A surface rich in methionine and leucine, interrupted by arginine, glutamate and glutamine, asks two things of a binder at once: cover the greasy side chains, and leave the polar ones with either water or a partner. That is the problem posed by this mostly helical site on a bacterial MerR family transcriptional regulator. Every structure here, and every gain, loss or tie in binding, is computed rather than measured.

The target sequence: MANTHKGKPLFMISVVSEMLDIHPQTLRLYEREGLIVPSRTEGNTRLYSEEDIERLRTILSLTRDLGVNLAGVEVILSMRDKMEQMQRVMMEMMNYIQSHMAREAENAKTNSGSSLVRASKGDLVKAED

The starting design, a 63-residue minibinder: MENLEKYLEDEESKEIYRILIRKAEKDPIFAFLLKEQFKVQKKYGINNLSFKPLVYWIYFVLY

Backbone model:
């Protein structure tokens, strides 16, 4: 049975168990090992997000398909998470550079006359007037 | 694995991409990491500007 949180569906452990063909005890083991951190209701019922389910599919692909033990899964997922973080930083830098170059191109179209170059360090440069 | 070579515009980046794919065919852990990185790229938009730096980064960092 799906619940919503901030407009995203959340799933109870019994639903996740059926969806992924995984015993609830295995889901509890994964939580205990820190591989997944579902949210909880006020009644202490586990709720899994869509992101949690995708993480579980990934864990299952590593264990069932590739034969990786849980310690190895933890290492591989940690590496994936760090790589993803670095990829996001790289994309943010590329977006910043692209938008900065677009602003420079626009300024070049409109700035036919150059203005005086002045130091932007107001602390060290005071107007004498 | 979906062929993403079409998003690369120069032959050097295409050759590096092919090297990564050949390694992924022989190394399942590398294949997993590669697929996860490509999945993220597709989620945020994929074109030559965004994909080429990722291909080079994977080559220098993982390969």
């Amino acid at each position: 049975m799906a619940n919503t949180h901030k407009g995203k569906p959340l799933f109870m452990i019994s639903v996740v168990s059926e969806m992924l063909d995984i015993h609830p005890q295995t889901l509890r083991l994964y939580e205990r090992e820190g591989l997944i951190v579902p949210s909880r209701t006020e009644g202490n019922t586990r709720l899994y997000s869509e992101e949690d389910i995708e993480r579980l599919r990934t864990i299952l692909s590593l264990t069932r398909d590739l034969g990786v033990n849980l310690a190895g899964v933890e290492v591989i997922l940690s590496m994936r998470d760090k790589m993803e973080q670095m990829q996001r930083v790289m994309m943010e830098m590329m977006n910043y550079i692209q938008s900065h170059m677009a602003r420079e191109a626009e300024n070049a179209k409109t700035n036919s006359g150059s203005s005086l170059v002045r130091a932007s360090k107001g602390d060290l440069v005071k107007a004498e007037d | 694995m979906e062929n993403l070579e079409k998003y690369l515009e120069d032959e050097e980046s295409k050759e590096i991409y092919r090297i990564l794919i050949r390694k992924a065919e022989k190394d399942p852990i590398f294949a997993f990491l590669l697929k996860e990185q490509f999945k993220v790229q597709k989620k945020y938009g994929i074109n030559n500007l965004s994909f080429k730096p990722l291909v080079y980064w994977i080559y220098f960092v993982l390969y």

The binder meets the target with its second and third helices. Each variant mutates the best binder so far, called the template, and replaces it only if the prediction improves.

## Q37→F + L54→H

The binder's Q37, on helix 2, lies against target M83 and has a backbone hydrogen bond with target Q87. Its L54, on helix 3, also touches that glutamine. Here's my read on Q37→F + L54→H: probably a loss in predicted affinity.

The variant has no reliable placement on the target, so there are no new contacts to inspect. Two rings may crowd the area around target Q87, but neither can be blamed alone. The starting design remains the template.

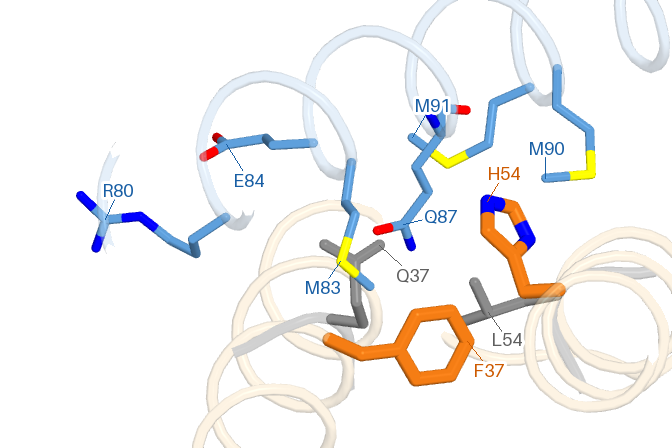
Q37→F + L54→H overlaid on the template's pose near target M83, Q87 and M90, with old side chains gray, new ones orange and target residues blue. Dashes in these pictures mark polar contacts in a single prediction; the text counts only contacts that most of the models share.

## P53→L + W57→F

On binder helix 3, P53 only grazes target M90, while W57 covers target M83 and M86. Next to the template, the P53→L + W57→F variant is predicted to bind the target better.

L53 reaches target M94, and F57 settles against target M86 and M90. Target M91 trades its contact with binder Y44 for one with binder S50. Removing a proline may steady the helix, and the new side chains may fit the methionines better, though their contributions can't be separated. Both are carried forward.

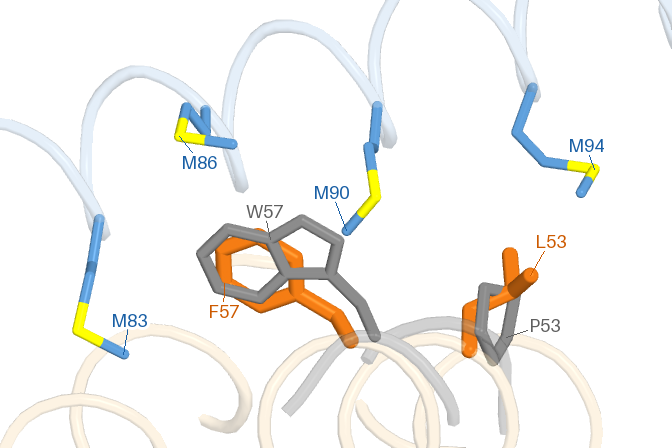
P53→L + W57→F beside target M83, M86, M90 and M94.

## L54→T

The binder's L54 presses a hydrocarbon side chain against target Q87. On this prediction, L54→T would make binding stronger.

T54 forms a hydrogen bond with target Q87, while binder Q41 gives up its own. The binder's Q37 now nestles against that glutamine too, and its Y44 regains target M91. A small hydroxyl-bearing residue probably suits the amide better than leucine does. This becomes the template.

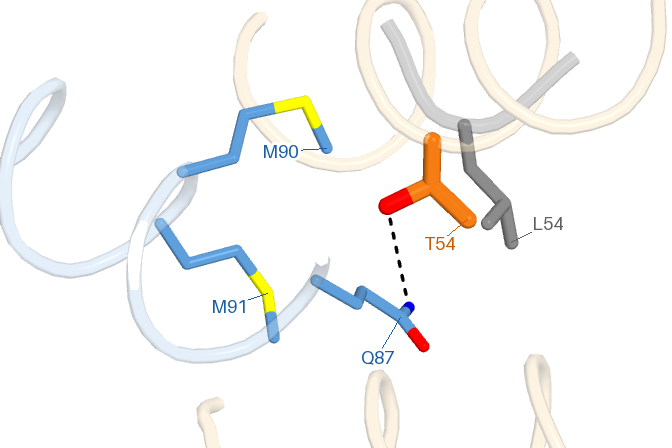
L54→T with target Q87, M90 and M91.

## P28→V + L33→K

Early in binder helix 2, P28 touches target L66 and L33 lies along target R80. The P28→V + L33→K variant is built from the template. Toward the target, it is expected to be by far the weaker binder.

No dependable bound arrangement emerges. Lysine beside arginine could bring charge repulsion, and valine could disturb the start of the helix. Neither mutation is kept.

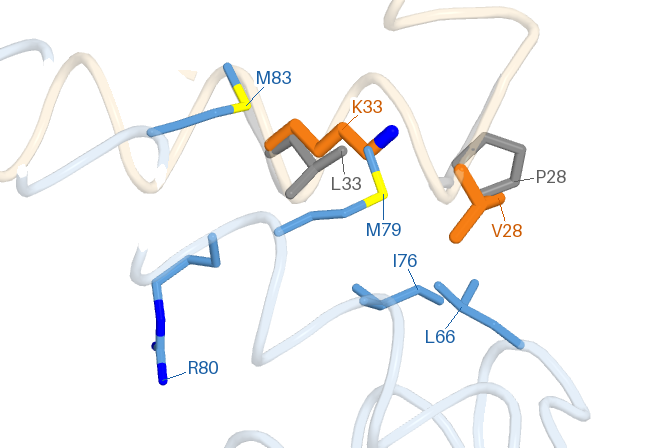
P28→V + L33→K overlaid on the template's pose, near target L66, I76 and R80.

## K35→R + L49→E

The binder's K35 has no consistent contact with the target, while its L49 rests on target M94 and Q98. Quick pass on K35→R + L49→E: seems to help modelled binding.

R35 still finds no regular partner, but E49 hydrogen-bonds to target Q98. That polar pairing is a tempting explanation, although an indirect effect of the arginine can't be excluded. Both mutations join the template.

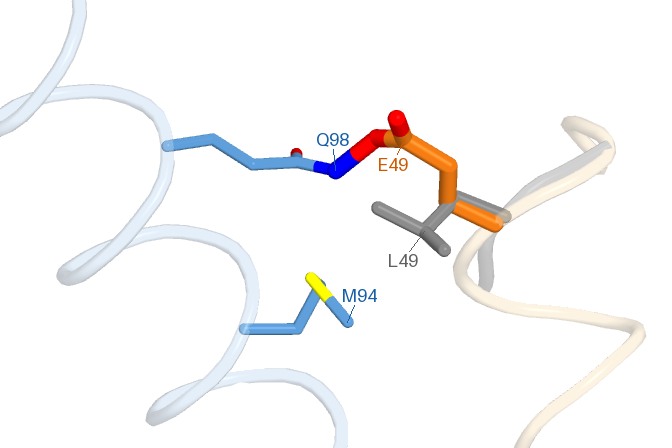
L49→E beside target M94 and Q98.

## Q41→L

In the current template, binder Q41 merely brushes target Q87 and M91. The thing to know about Q41→L is that it weakens the predicted interaction with the target.

The leucine does make contact with target M91, so the contacts don't explain the loss. Perhaps a polar neighbour suits target Q87 even without a direct bond. Q41 stays.

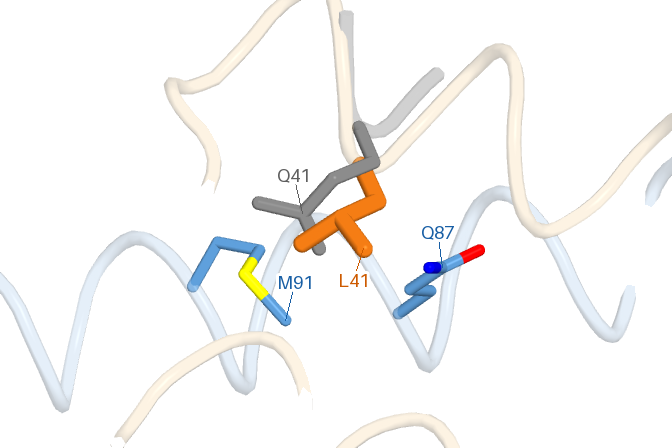
Q41→L with target Q87 and M91.

## Y44→N

The binder's Y44 leans on target M91. Here's my read on Y44→N: probably a loss in computed affinity.

N44 touches the same methionine, but a short amide presumably covers it less well than a broad aromatic ring. The template keeps its tyrosine.

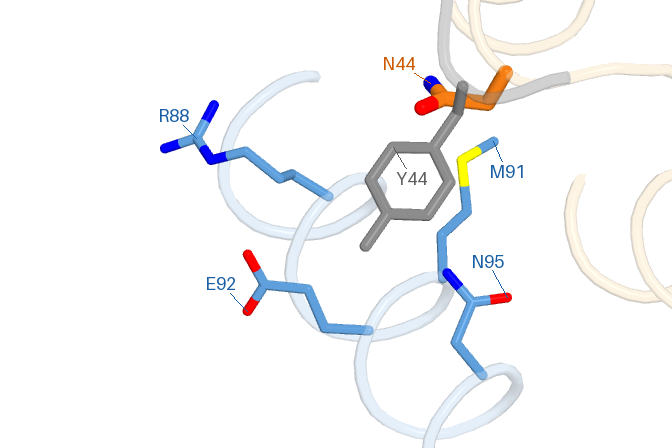
Y44→N among target R88, M91, E92 and N95.

## F57→V

By now, binder F57 spans target M83, M86 and M90. Next to the template, the F57→V variant is predicted to bind worse.

Of those methionines, valine reaches only M90. Binder V61 picks up target M83, while binder Q37 loses its packing against target Q87. Valine is probably too short to bridge the patch, and its branched shape is less comfortable in a helix. F57 is retained.

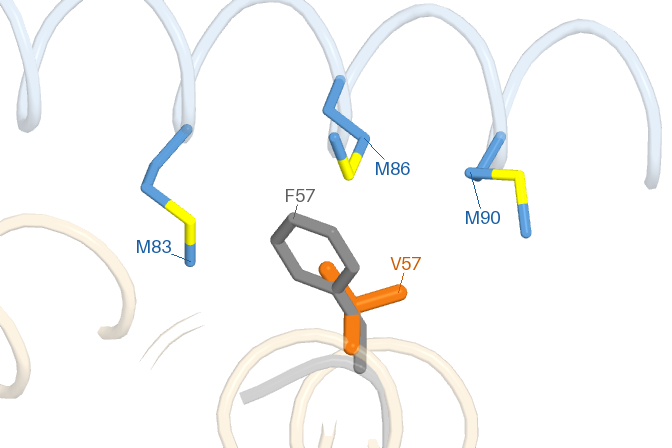
F57→V against target M83, M86 and M90.

## F32→Y + L33→G

The binder's F32 sits among target T58, L62, I76 and L77, and its L33 flanks target R80. On this prediction, F32→Y + L33→G would make binding much weaker.

The complex is too uncertain to read contacts from. Tyrosine brings a hydroxyl to a largely nonpolar pocket, while glycine removes a side chain and tends to loosen helices. Either could be costly, and both are dropped.

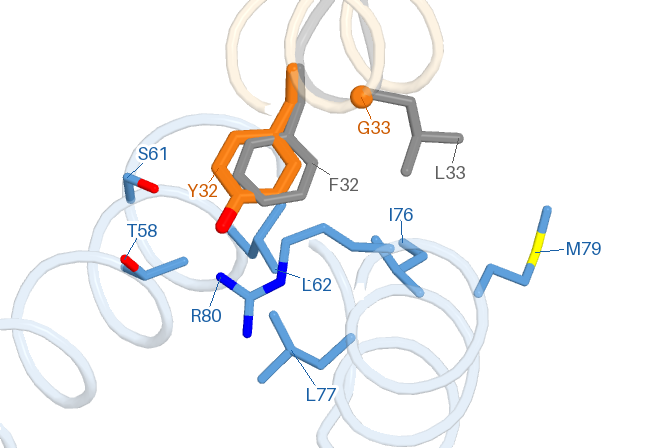
F32→Y + L33→G overlaid on the template's pose, near target T58, L62, I76, L77 and R80.

## V40→L

The binder's V40 fits against target E84 and Q87. Built from the template, the V40→L variant is expected to be the weaker binder.

Leucine keeps both neighbours, but binder L53 loses touch with target M94. The extra bulk may nudge the helices out of position, at a cost some distance from the mutation. The template is unchanged.

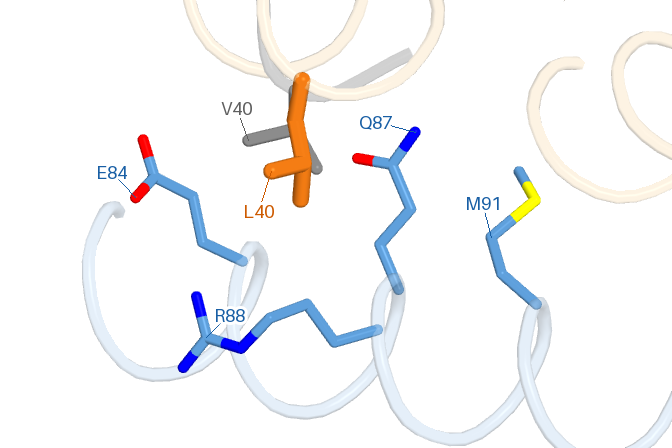
V40→L with target E84, Q87, R88 and M91.

## P28→I + F32→Y

Binder P28 meets target L66, next to the pocket where target T58, L62, I76 and L77 surround binder F32. The thing to know about P28→I + F32→Y is that it greatly weakens the modelled interaction.

I28 still meets target L66. Y32 keeps target L62 and I76 but loses T58 and L77, instead contacting and hydrogen-bonding to target R80. Meanwhile, binder E36 loses its salt bridge to that arginine. The hydroxyl may draw the ring away from its seat, making the new bond a poor trade, though I28 may share the blame. Neither mutation goes forward.

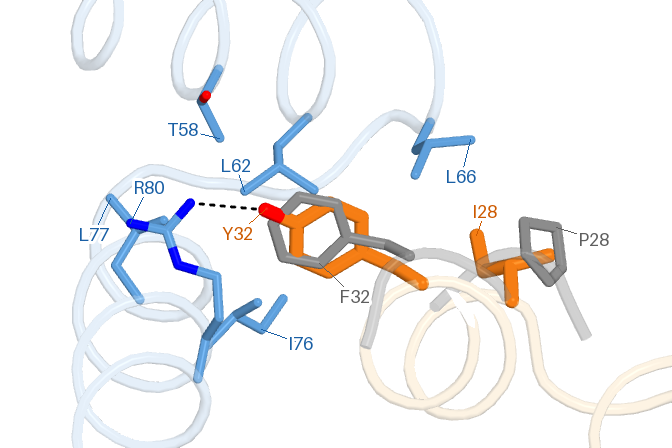
P28→I + F32→Y among target T58, L62, L66, I76, L77 and R80.

## F32→I

Here binder F32, in contact with target T58, L62, I76 and L77, is mutated alone. My read on F32→I: probably a large loss in predicted affinity.

The binder can no longer be placed with any certainty. Isoleucine is thoroughly hydrophobic, so the pocket seems to need the reach and flat shape of the ring as well. F32 remains.

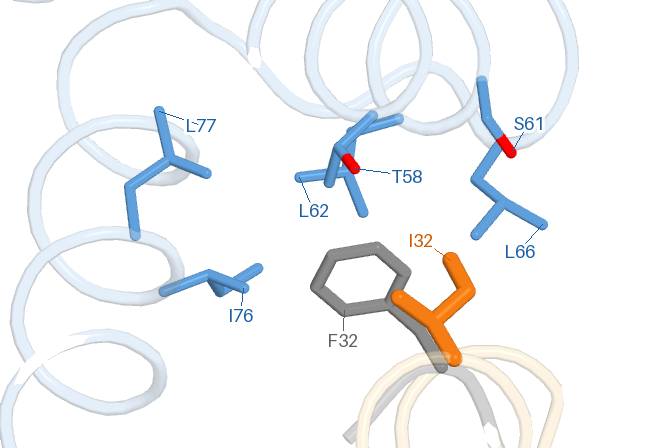
F32→I with target T58, L62, I76 and L77.

## K43→E

The binder's K43, late in helix 2, has no lasting contact with the target. Next to the template, the K43→E variant is computed to bind better.

E43 forms a salt bridge with target R88. Binder V40 now touches that arginine too, and binder Q37 gains a hydrogen bond to the backbone of target M83. Reversing the charge probably turns a repulsive neighbour into an attractive one. This variant becomes the template.

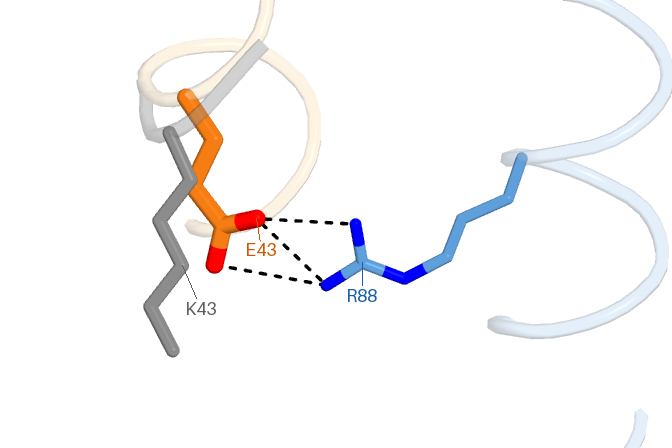
K43→E beside target R88.

## F32→M + F57→D

Binder F32 now touches target R80 as well as its pocket, and binder F57 covers target M83, M86 and M90. On this prediction, F32→M + F57→D would make binding far weaker.

No trustworthy complex results. Flexible methionine may fill the pocket poorly, and aspartate would put a charge against nonpolar side chains. Their shares of the loss are unknown, and the template keeps both rings.

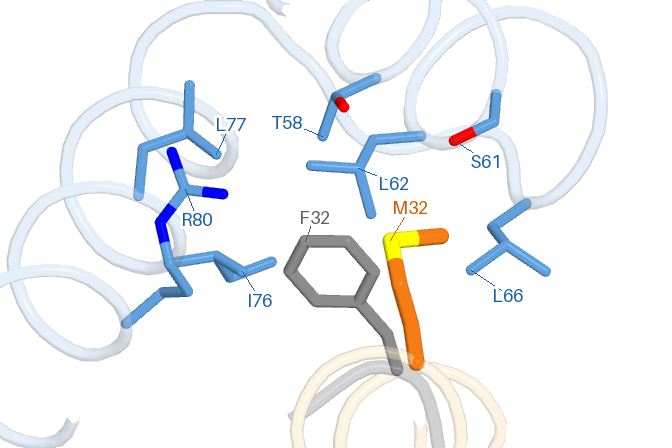
F32→M overlaid on the template's pose, near target T58, L62, I76, L77 and R80.

## E9→D

E9 lies in a binder loop and has no regular partner on the target. The E9→D variant is built from the template and is predicted to be the weaker binder.

D9 has no partner either. Elsewhere, binder L53 gains target M90, and binder Q37 loses its bond to the backbone of target M83. The effect is presumably indirect, and the contacts don't show how it arises. E9 stays.

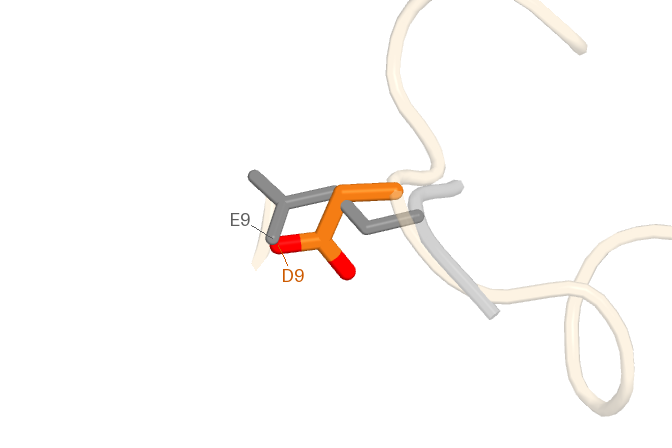
E9→D, with no target residue close enough to draw.

## Q37→M

The binder's Q37 lies against target M83 and Q87 and hydrogen-bonds to both. Quick pass on Q37→M: seems binding-neutral in the prediction.

Methionine preserves the packing and the backbone hydrogen bond with target Q87, but loses the bonds made by the glutamine's amide. Better nonpolar burial may offset them. With nothing gained, the template keeps Q37.

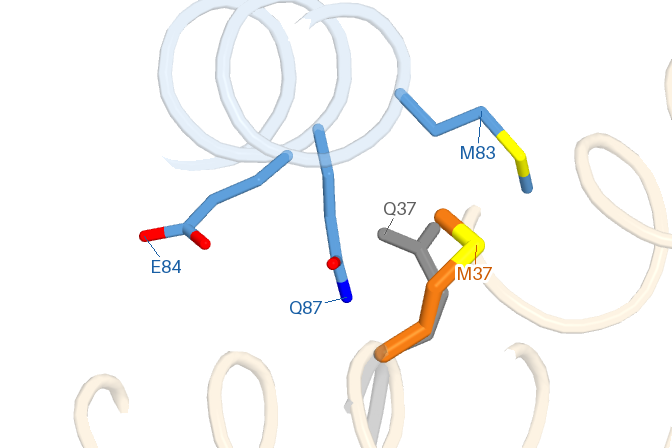
Q37→M with target M83, E84 and Q87.

## F32→N

The binder's F32 is enclosed by target T58, L62, I76, L77 and R80. The thing to know about F32→N is that it sharply weakens the computed interaction.

The variant has no well-defined position on the target. Small, polar asparagine would likely leave the pocket underfilled while paying to shed its water. It is not kept.

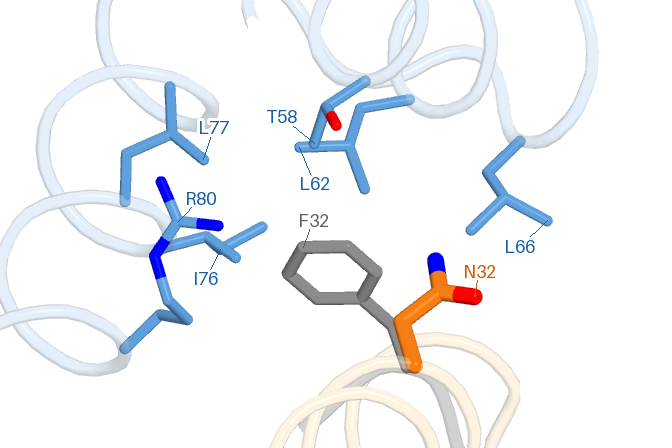
F32→N overlaid on the template's pose, near target T58, L62, I76, L77 and R80.

## What the predictions favor

The best design is the template established by K43→E. It carries K35→R + K43→E + L49→E + P53→L + L54→T + W57→F, has a confidently modelled interface, and is predicted to bind far better than the start.

Its sequence: MENLEKYLEDEESKEIYRILIRKAEKDPIFAFLLREQFKVQKEYGINNESFKLTVYFIYFVLY

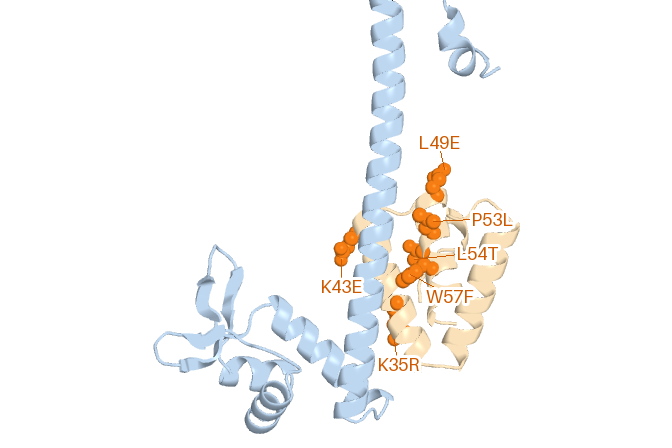
The whole final complex, with the target pale blue, the binder pale orange and the side chains that differ from the start as orange spheres.

The predictions most clearly favor phenylalanine at binder position 32, in the pocket of target T58, L62, I76 and L77. Every variant replacing it fares far worse, although only isoleucine and asparagine are tested alone. Around it, the binder's P28, I29 and L33 supply nonpolar cover, and its E36 pairs with target R80.

Along the target's methionines, the favored side chains are hydrophobic and have reach: the binder's F57 and Y44 both outperform smaller replacements. Binder L53 covers target M94, though its benefit is seen only together with F57.

The target's polar residues call for matched partners: threonine at binder position 54 for target Q87, and glutamate at 43 for target R88. On the binder, position 37 accepts glutamine or methionine, while R35 and E49 are supported only as a pair.

The things to avoid are shrinking the binder's aromatic anchors, putting leucine at its positions 40 or 41, and leaving a positive charge facing target R88. Even a conservative change away from the interface, such as E9→D, can lower predicted binding.